Mutating a minibinder against a bacterial DUF4440 domain-containing protein

The target is a DUF4440 domain-containing protein from bacteria.

Target sequence: MRTLLIIAVLLAASAGGANAQTPAREAELRAAIASFRTALNSGDSVAFFRLLAPDLEVFAPGAHPIRGTAARESFRPLFTAMKTEISPFTSEEITLAGDIAIQRHTFTLSTTPRSGGPTTSSMGSGLHIWKRSPEGRWQIVKDIWTNPPAR

Starting binder sequence: SKEQAKELKESIRDFIDELKDALKELREAGHPKFKKTIAMTEFYLDLAKDLLDKAKDVERKNGDDAEEKLAALAGILHFFPVFWRQLYAKAMQ

Predicted complex (target, then binder):
Amino acid sequence: MRTLLIIAVLLAASAGGANAQTPAREAELRAAIASFRTALNSGDSVAFFRLLAPDLEVFAPGAHPIRGTAARESFRPLFTAMKTEISPFTSEEITLAGDIAIQRHTFTLSTTPRSGGPTTSSMGSGLHIWKRSPEGRWQIVKDIWTNPPAR
Amino acid sequence: SKEQAKELKESIRDFIDELKDALKELREAGHPKFKKTIAMTEFYLDLAKDLLDKAKDVERKNGDDAEEKLAALAGILHFFPVFWRQLYAKAMQ
Repeated sequence: MRTLLIIAVLLAASAGGANAQTPAREAELRAAIASFRTALNSGDSVAFFRLLAPDLEVFAPGAHPIRGTAARESFRPLFTAMKTEISPFTSEEITLAGDIAIQRHTFTLSTTPRSGGPTTSSMGSGLHIWKRSPEGRWQIVKDIWTNPPAR
Repeated sequence: SKEQAKELKESIRDFIDELKDALKELREAGHPKFKKTIAMTEFYLDLAKDLLDKAKDVERKNGDDAEEKLAALAGILHFFPVFWRQLYAKAMQ
């Protein structure tokens, strides 16, 4: 009974069940990804923070993971203390499975202190794990990245 | 909580001390190639001092939302040592 149920579930998913990779859900996700880039590049913190889940986890290189309020607030200086640009920001691969999506991306993040000072840039690769709410909004629940080694 | 605030202030003070030590080393070396790194180290030092003042203010006021405010300040501080250490390590190669 359990074995047959597991096989049936897998076969239904393989047969493209109604909740699997739909064009509408992919279009919604790609719009959310575009909003992420636009919000960073325009300094729109309200739009940016709407894309972050309340239970967000962040896995930064060289740091212990953080979650929730601390994780969300870790991005705030990119808007308040710095002028920020993410370019490129490229979705190298998107895997959509129902209400969960995995975006593998590469990026160059450039920041300039608003108080004055030089622009610095960092390049990296990462994963955003997105979750779709019942209302159809995609939010990031996990954010992990790496940077190339210092030369 | 008082322990949460104490731990946050200690972390901020440790970062401030690290930045001051690095700034002294960079200025004593005196090489023009460190100009950008000096400027960024000064920026992070100012930011860390501001965060320390905010943490002291949250601790002193001890309002109903103090734990959430301290979590937010901890989040803000979380990545800056990582970002600055990467910049500093690159400069010192």

None of these binders has been made or assayed, so every structure and effect on binding is a prediction.

The first variant carries G75K, which is predicted to be severely damaging relative to the parent sequence, meaning the best design so far. Gly75, in the binder's third helix, lies just against target Ala70 and Ser74. With lysine there, no reliable binding arrangement emerges, probably because a long side chain cannot fit where the binder approaches the target helix so closely.

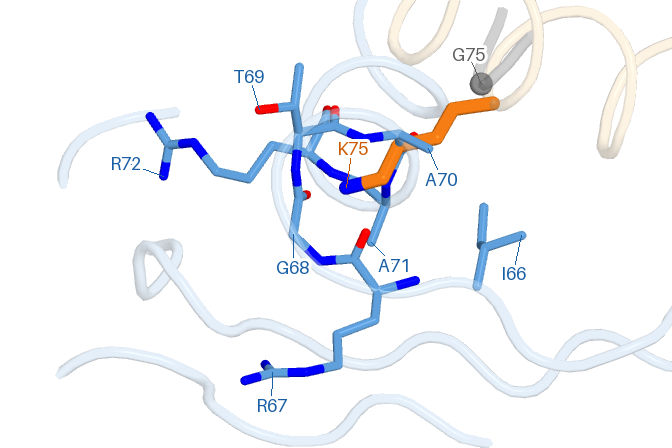
G75K overlaid on the parent's pose near target Thr69 and Ala70, with the old residue in gray, the new one in orange and target residues in blue. In every panel, a dashed line is a polar contact in that particular model; the text counts only contacts that most of the models share.

With V82P and Q93N together, the binder is less likely to bind, by the model. Binder Val82 grazes target Pro61 and Ala63, whereas proline reaches only Pro61. The terminal Gln93 rests against target Arg151, and the shorter asparagine finds no stable partner. Proline could distort the third helix, but the two effects cannot be separated. Neither mutation is kept.

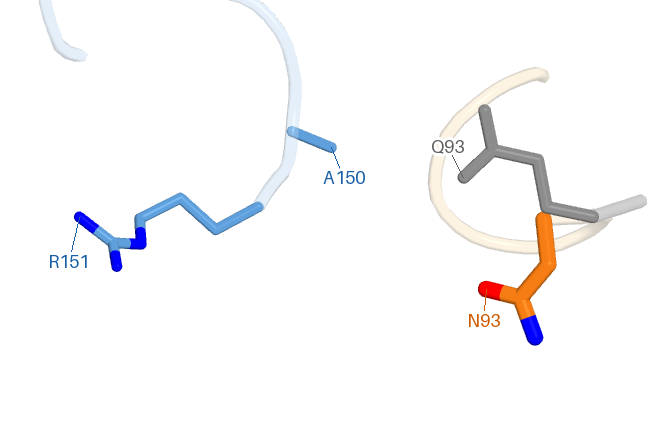
Q93N beside target Ala150 and Arg151.

K36F is predicted to be very harmful. Lys36, in the binder's second helix, lies along target Pro118 and Thr120 and hydrogen bonds to the backbone of Thr119. Phenylalanine keeps only the Pro118 contact. The binder shifts, and its Tyr44 loses target Met82 while its Gln86 loses a hydrogen bond to target Asn147. Lysine probably suits this loop because it offers both a flexible hydrocarbon stem and a donor at its tip.

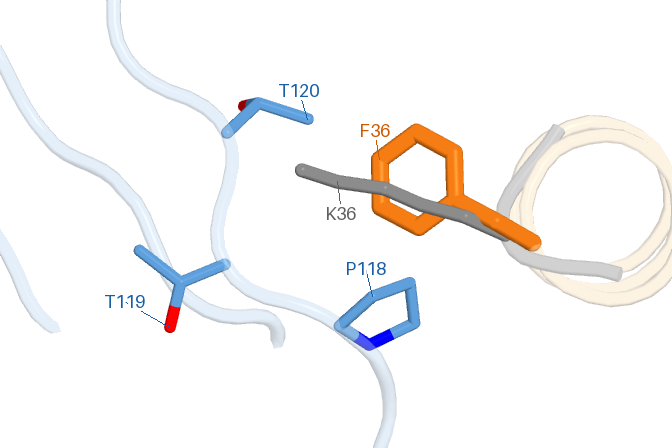
K36F with target Pro118, Thr119 and Thr120.

The mutation A71W is predicted to be harmless. Binder Ala71 contacts target Thr69, and tryptophan does the same without gaining another partner. This position seems to have room for bulk but no use for it, and the parent sequence stays as it is.

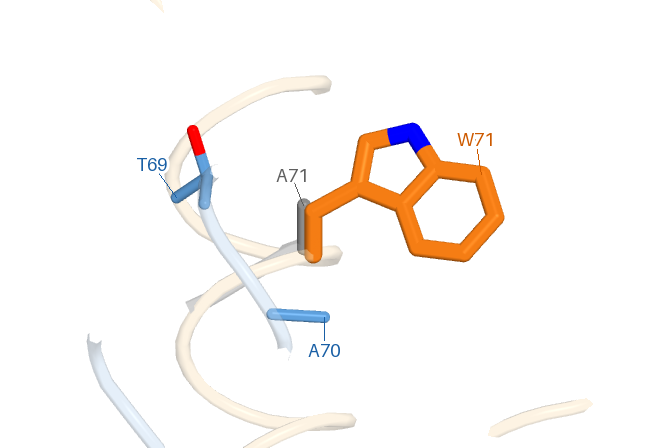
A71W next to target Thr69 and Ala70.

G75P makes the binder far less likely to bind, by the model. The light contact of binder Gly75 with target Ala70 and Ser74 gives way to a complex that cannot be placed with confidence. Proline can disturb a helix, but since lysine also fails here, lack of space is the simplest shared explanation.

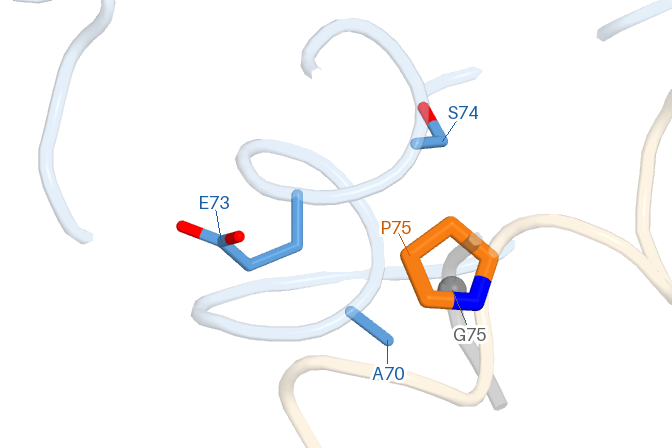
G75P superimposed on the parent's pose, with target Ala70, Glu73 and Ser74.

For K36L, the predicted effect is strongly damaging. No dependable pose remains to compare with the grip of binder Lys36 on the target's Pro118 to Thr120 segment. Leucine, like phenylalanine, has no side-chain donor for the Thr119 backbone, which supports the inference that nonpolar contact alone is insufficient here.

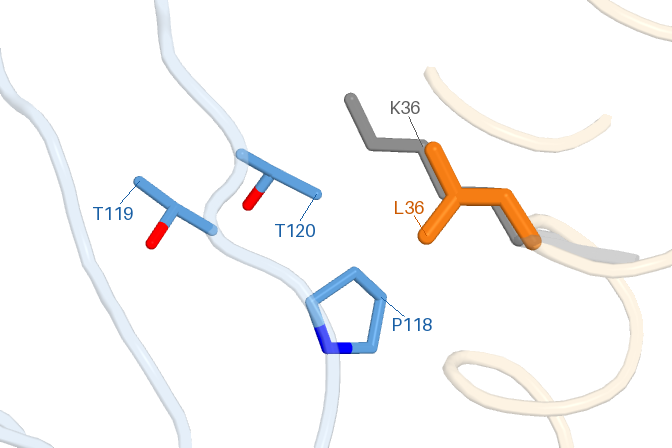
K36L placed on the parent's pose beside target Pro118, Thr119 and Thr120.

The next variant combines K49E and H78F, and is predicted to be highly damaging. Binder residue 49 has no lasting target contact as either lysine or glutamate. Binder His78 sits against target Ala63 and Ile66 and hydrogen bonds to the His64 backbone. Phenylalanine gives up that bond and also reaches target Val58, Ala60, Ser74 and Trp145. Meanwhile the binder moves, and its Lys36 and Ala39 lose contacts along the Pro118 to Thr120 segment. Extra packing at one end may be costing the hold at the other, although the charge reversal could also contribute.

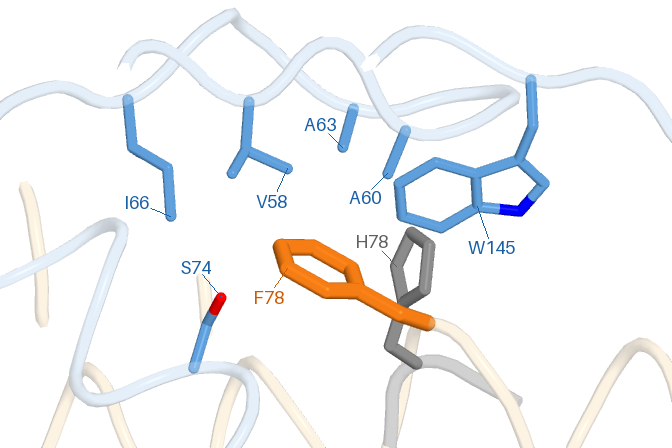
H78F, with the parent binder overlaid on the new pose, among target Val58, Ala60, Ala63, Ile66, Ser74 and Trp145.

Q93E is predicted to be tolerated. Binder Gln93 contacts target Arg151, but glutamate forms no persistent interaction, despite its complementary charge. Chain ends are often mobile, which may explain why this contact matters little. The parent sequence is retained.

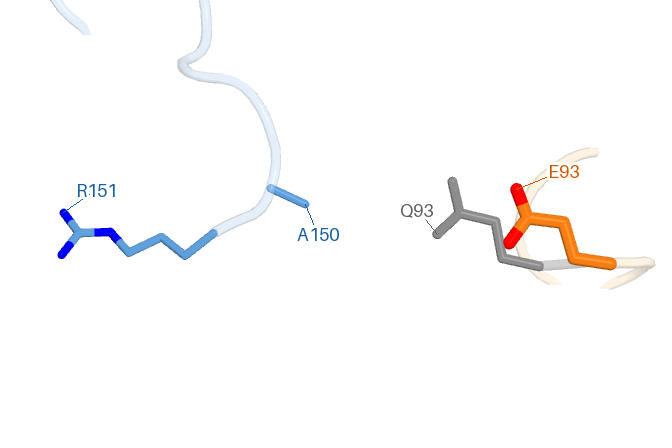
Q93E near target Ala150 and Arg151.

With H78T, the binder is about as likely to bind as before, by the model. Threonine keeps the contact of binder His78 with target Ile66 but loses Ala63 and the hydrogen bond to His64. Elsewhere, binder Phe80 gains target Leu78 and Met82, and binder Gln86 bonds to target Ser122. The His64 bond thus appears dispensable, perhaps because other contacts compensate. The mutation is not adopted.

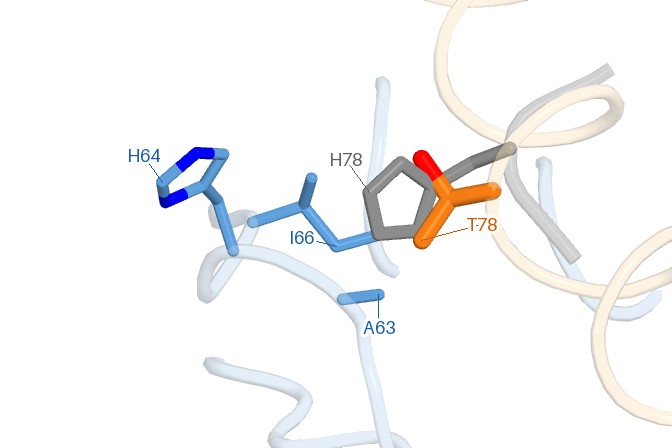
H78T with target Ala63, His64 and Ile66.

F80A is predicted to be advantageous. Binder Phe80 rests on target Pro77, while alanine makes no steady contact. The neighboring binder Phe79 gains target Ala63 and loses Trp145, and binder Lys36 and Tyr44 lose target Thr120 and Met82, respectively. These contacts do not explain the gain, though removing a bulky ring might let the helix settle more comfortably. This variant becomes the parent sequence.

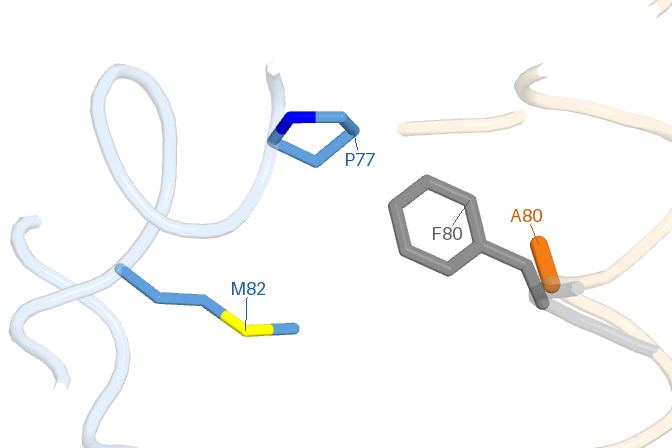
F80A alongside target Pro77 and Met82.

Introducing A72Y is predicted to be extremely harmful. Binder Ala72 fits against Glu73 in the target helix, and with tyrosine the model finds no convincing complex. Unlike binder position 71, this site probably faces the target too directly to accept a large ring.

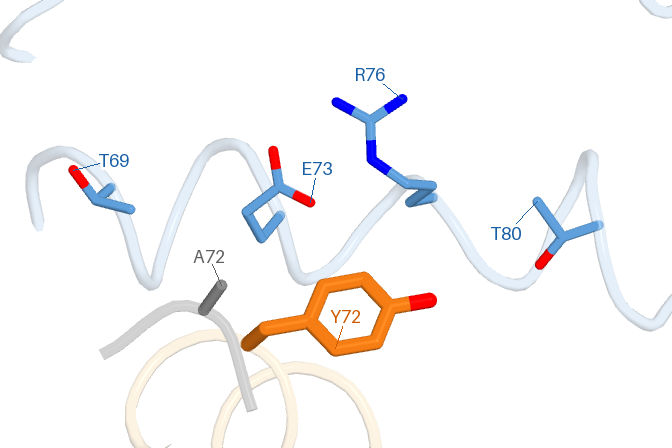
A72Y with target Thr69, Glu73, Arg76 and Thr80.

Together, A80Q and F83M make the binder more likely to bind, by the model. Glutamine at binder position 80 brushes target Pro77 and Met82, where alanine had no stable contact. At position 83, phenylalanine's slight contact with target Trp145 is exchanged for methionine's with Thr111. Binder Phe79 regains Trp145 and leaves Ala63, and binder Gln86 hydrogen bonds to target Asn147. Flexible side chains may fit this surface more easily, but neither mutation can be credited alone. Both enter the parent sequence.

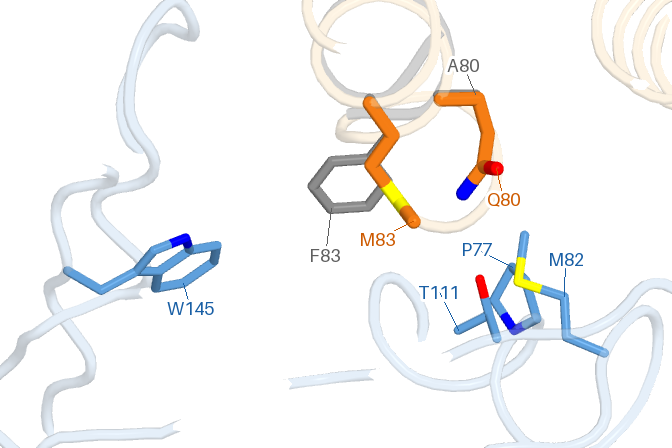
A80Q and F83M with target Pro77, Met82, Thr111 and Trp145.

The model predicts P81I to be helpful. Neither proline nor isoleucine at binder position 81 holds a target contact, so the effect is probably indirect. Isoleucine restores a backbone hydrogen bond donor within the third helix and may change how that helix sits. Binder Phe79 leaves target Val58 and gains Pro77 and Leu78, and binder Tyr44 recovers target Met82. Binder Phe43 loses target Ala81, and binder His78 loses its bond to target His64. The mutation is carried forward.

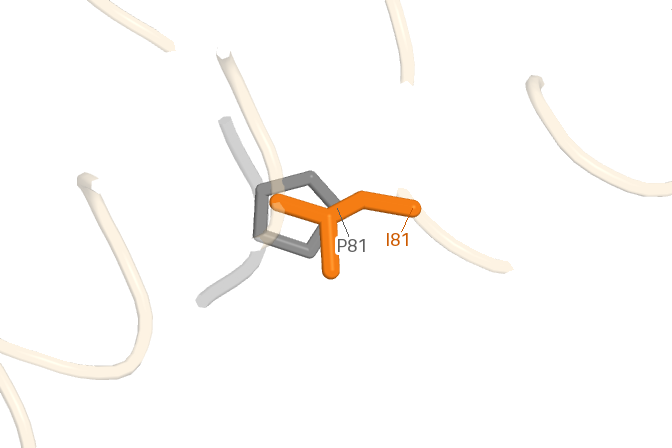
P81I, with no target residue near enough to be drawn.

A variant bearing Y44L and K90P is much less likely to bind, by the model. In the parent sequence, Tyr44 leans on target Met82 and Lys90 only skims target Ser121. The variant has no trustworthy pose. Lost aromatic packing and a proline that disrupts the end of the third helix are both plausible causes.

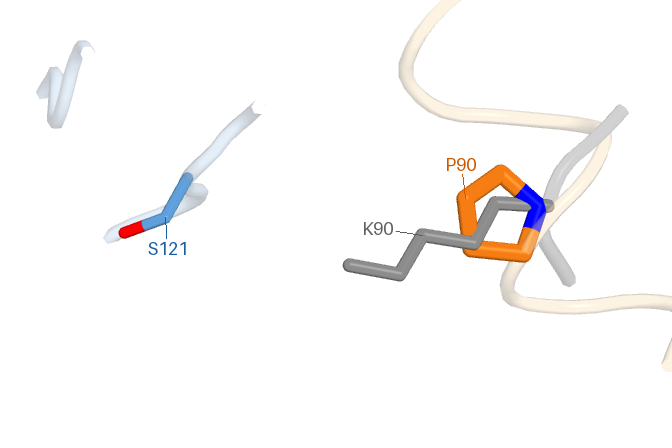
K90P overlaid on the parent's pose near target Ser121.

F79H is predicted to do major harm. Binder Phe79 nestles against target Ser74, Pro77, Leu78 and Met82, whereas histidine retains only a faint contact with Leu78. Binder Phe43 regains target Ala81, evidently without making up the loss. The smaller, more polar ring is probably a poor match for this largely hydrophobic patch.

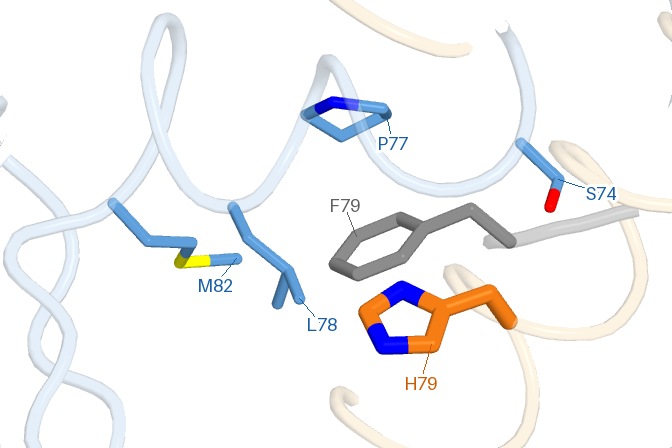
F79H among target Ser74, Pro77, Leu78 and Met82.

At the same position, F79Y is predicted to be tolerated. Tyrosine preserves the binder's contacts with target Ser74, Pro77 and Leu78, losing only Met82. Set beside histidine, this suggests that a six-membered aromatic ring is what matters, with the hydroxyl offering no net benefit. Phe79 stays.

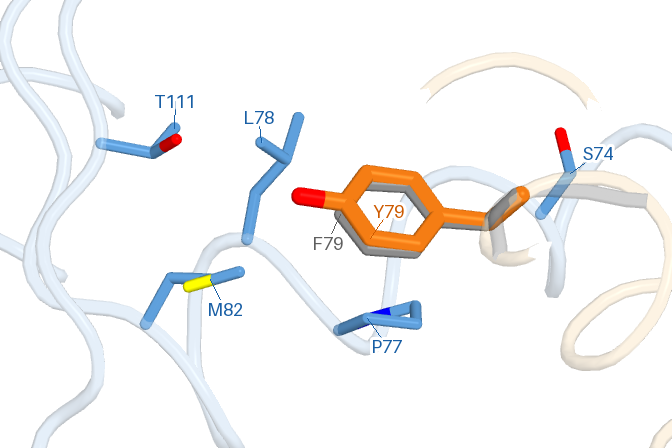
F79Y with target Ser74, Pro77, Leu78, Met82 and Thr111.

Q93D leaves the predicted likelihood of binding essentially unchanged. Binder Gln93 now rests on target Ala150, as does aspartate, and the variant adds a hydrogen bond from binder Gln86 to target Ser122. As with glutamate, a terminal negative charge brings no evident advantage, and it is not kept.

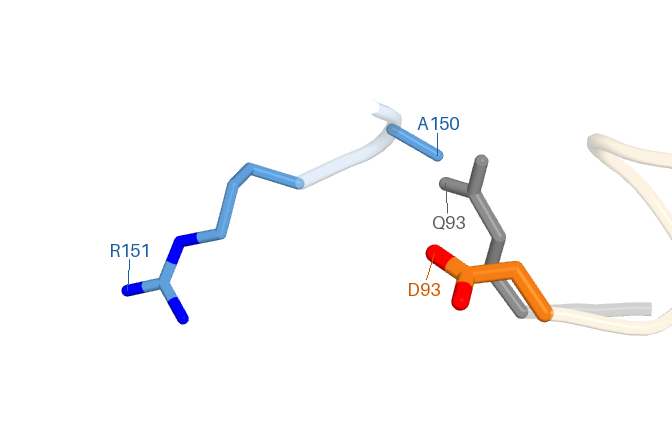
Q93D beside target Ala150 and Arg151.

K90Y is predicted to be harmless. Where binder Lys90 only grazes target Ser121, tyrosine hydrogen bonds to the backbone of target Pro148 and contacts Ala150. Binder Lys36 and Leu87 also gain target Thr120. These additions bring no overall gain, possibly because contacts with a flexible target tail are worth little. The parent sequence is unchanged.

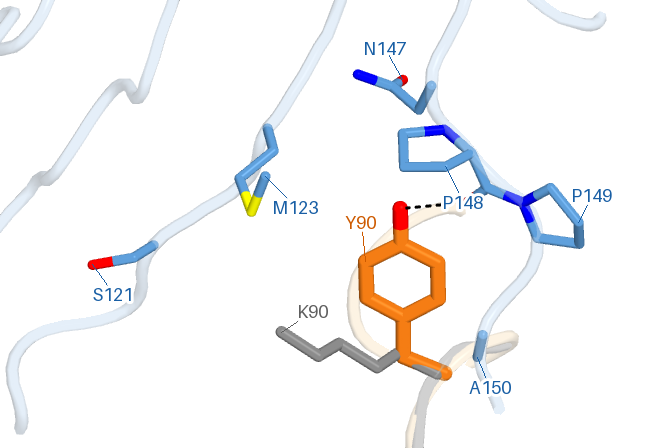
K90Y with target Ser121, Asn147, Pro148 and Ala150.

The best design is therefore the variant that introduced P81I, which differs from the start by F80Q, P81I and F83M. By the model, it is far more likely to bind than the starting binder, and its interface is predicted with confidence.

Final binder sequence: SKEQAKELKESIRDFIDELKDALKELREAGHPKFKKTIAMTEFYLDLAKDLLDKAKDVERKNGDDAEEKLAALAGILHFQIVMWRQLYAKAMQ

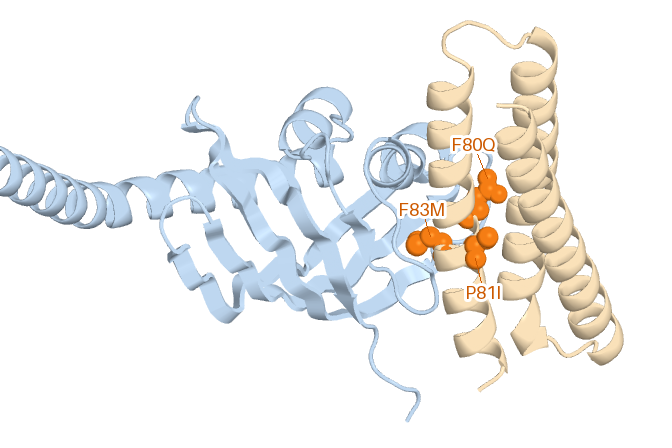
The final complex, with the target in pale blue, the binder in pale orange and the side chains that differ from the start as orange spheres.

For this target, the predictions favor a binder that holds two regions at once. The binder's second helix needs Lys36 to reach the target's Thr119 backbone, while Ala39, Met40, Phe43 and Tyr44 cover the surface formed by target Pro118, Thr120, Pro113 and Met82. Its third helix follows the target helix, with Glu68 bonding to Thr69 and Ile76 against Pro77. Here the predictions favor small residues at binder positions 72 and 75, and phenylalanine or tyrosine at 79 against target Ser74, Pro77 and Leu78. Just beyond, they prefer isoleucine to proline at 81, and glutamine at 80 paired with methionine at 83. Binder positions 71, 78, 90 and 93 accept some substitutions without predicted gain.

The changes to avoid, by the model, are bulk at 72 or 75, purely hydrophobic replacements for Lys36, and histidine at 79. New prolines in the third helix are also suspect, since every variant that adds one is predicted to bind less well.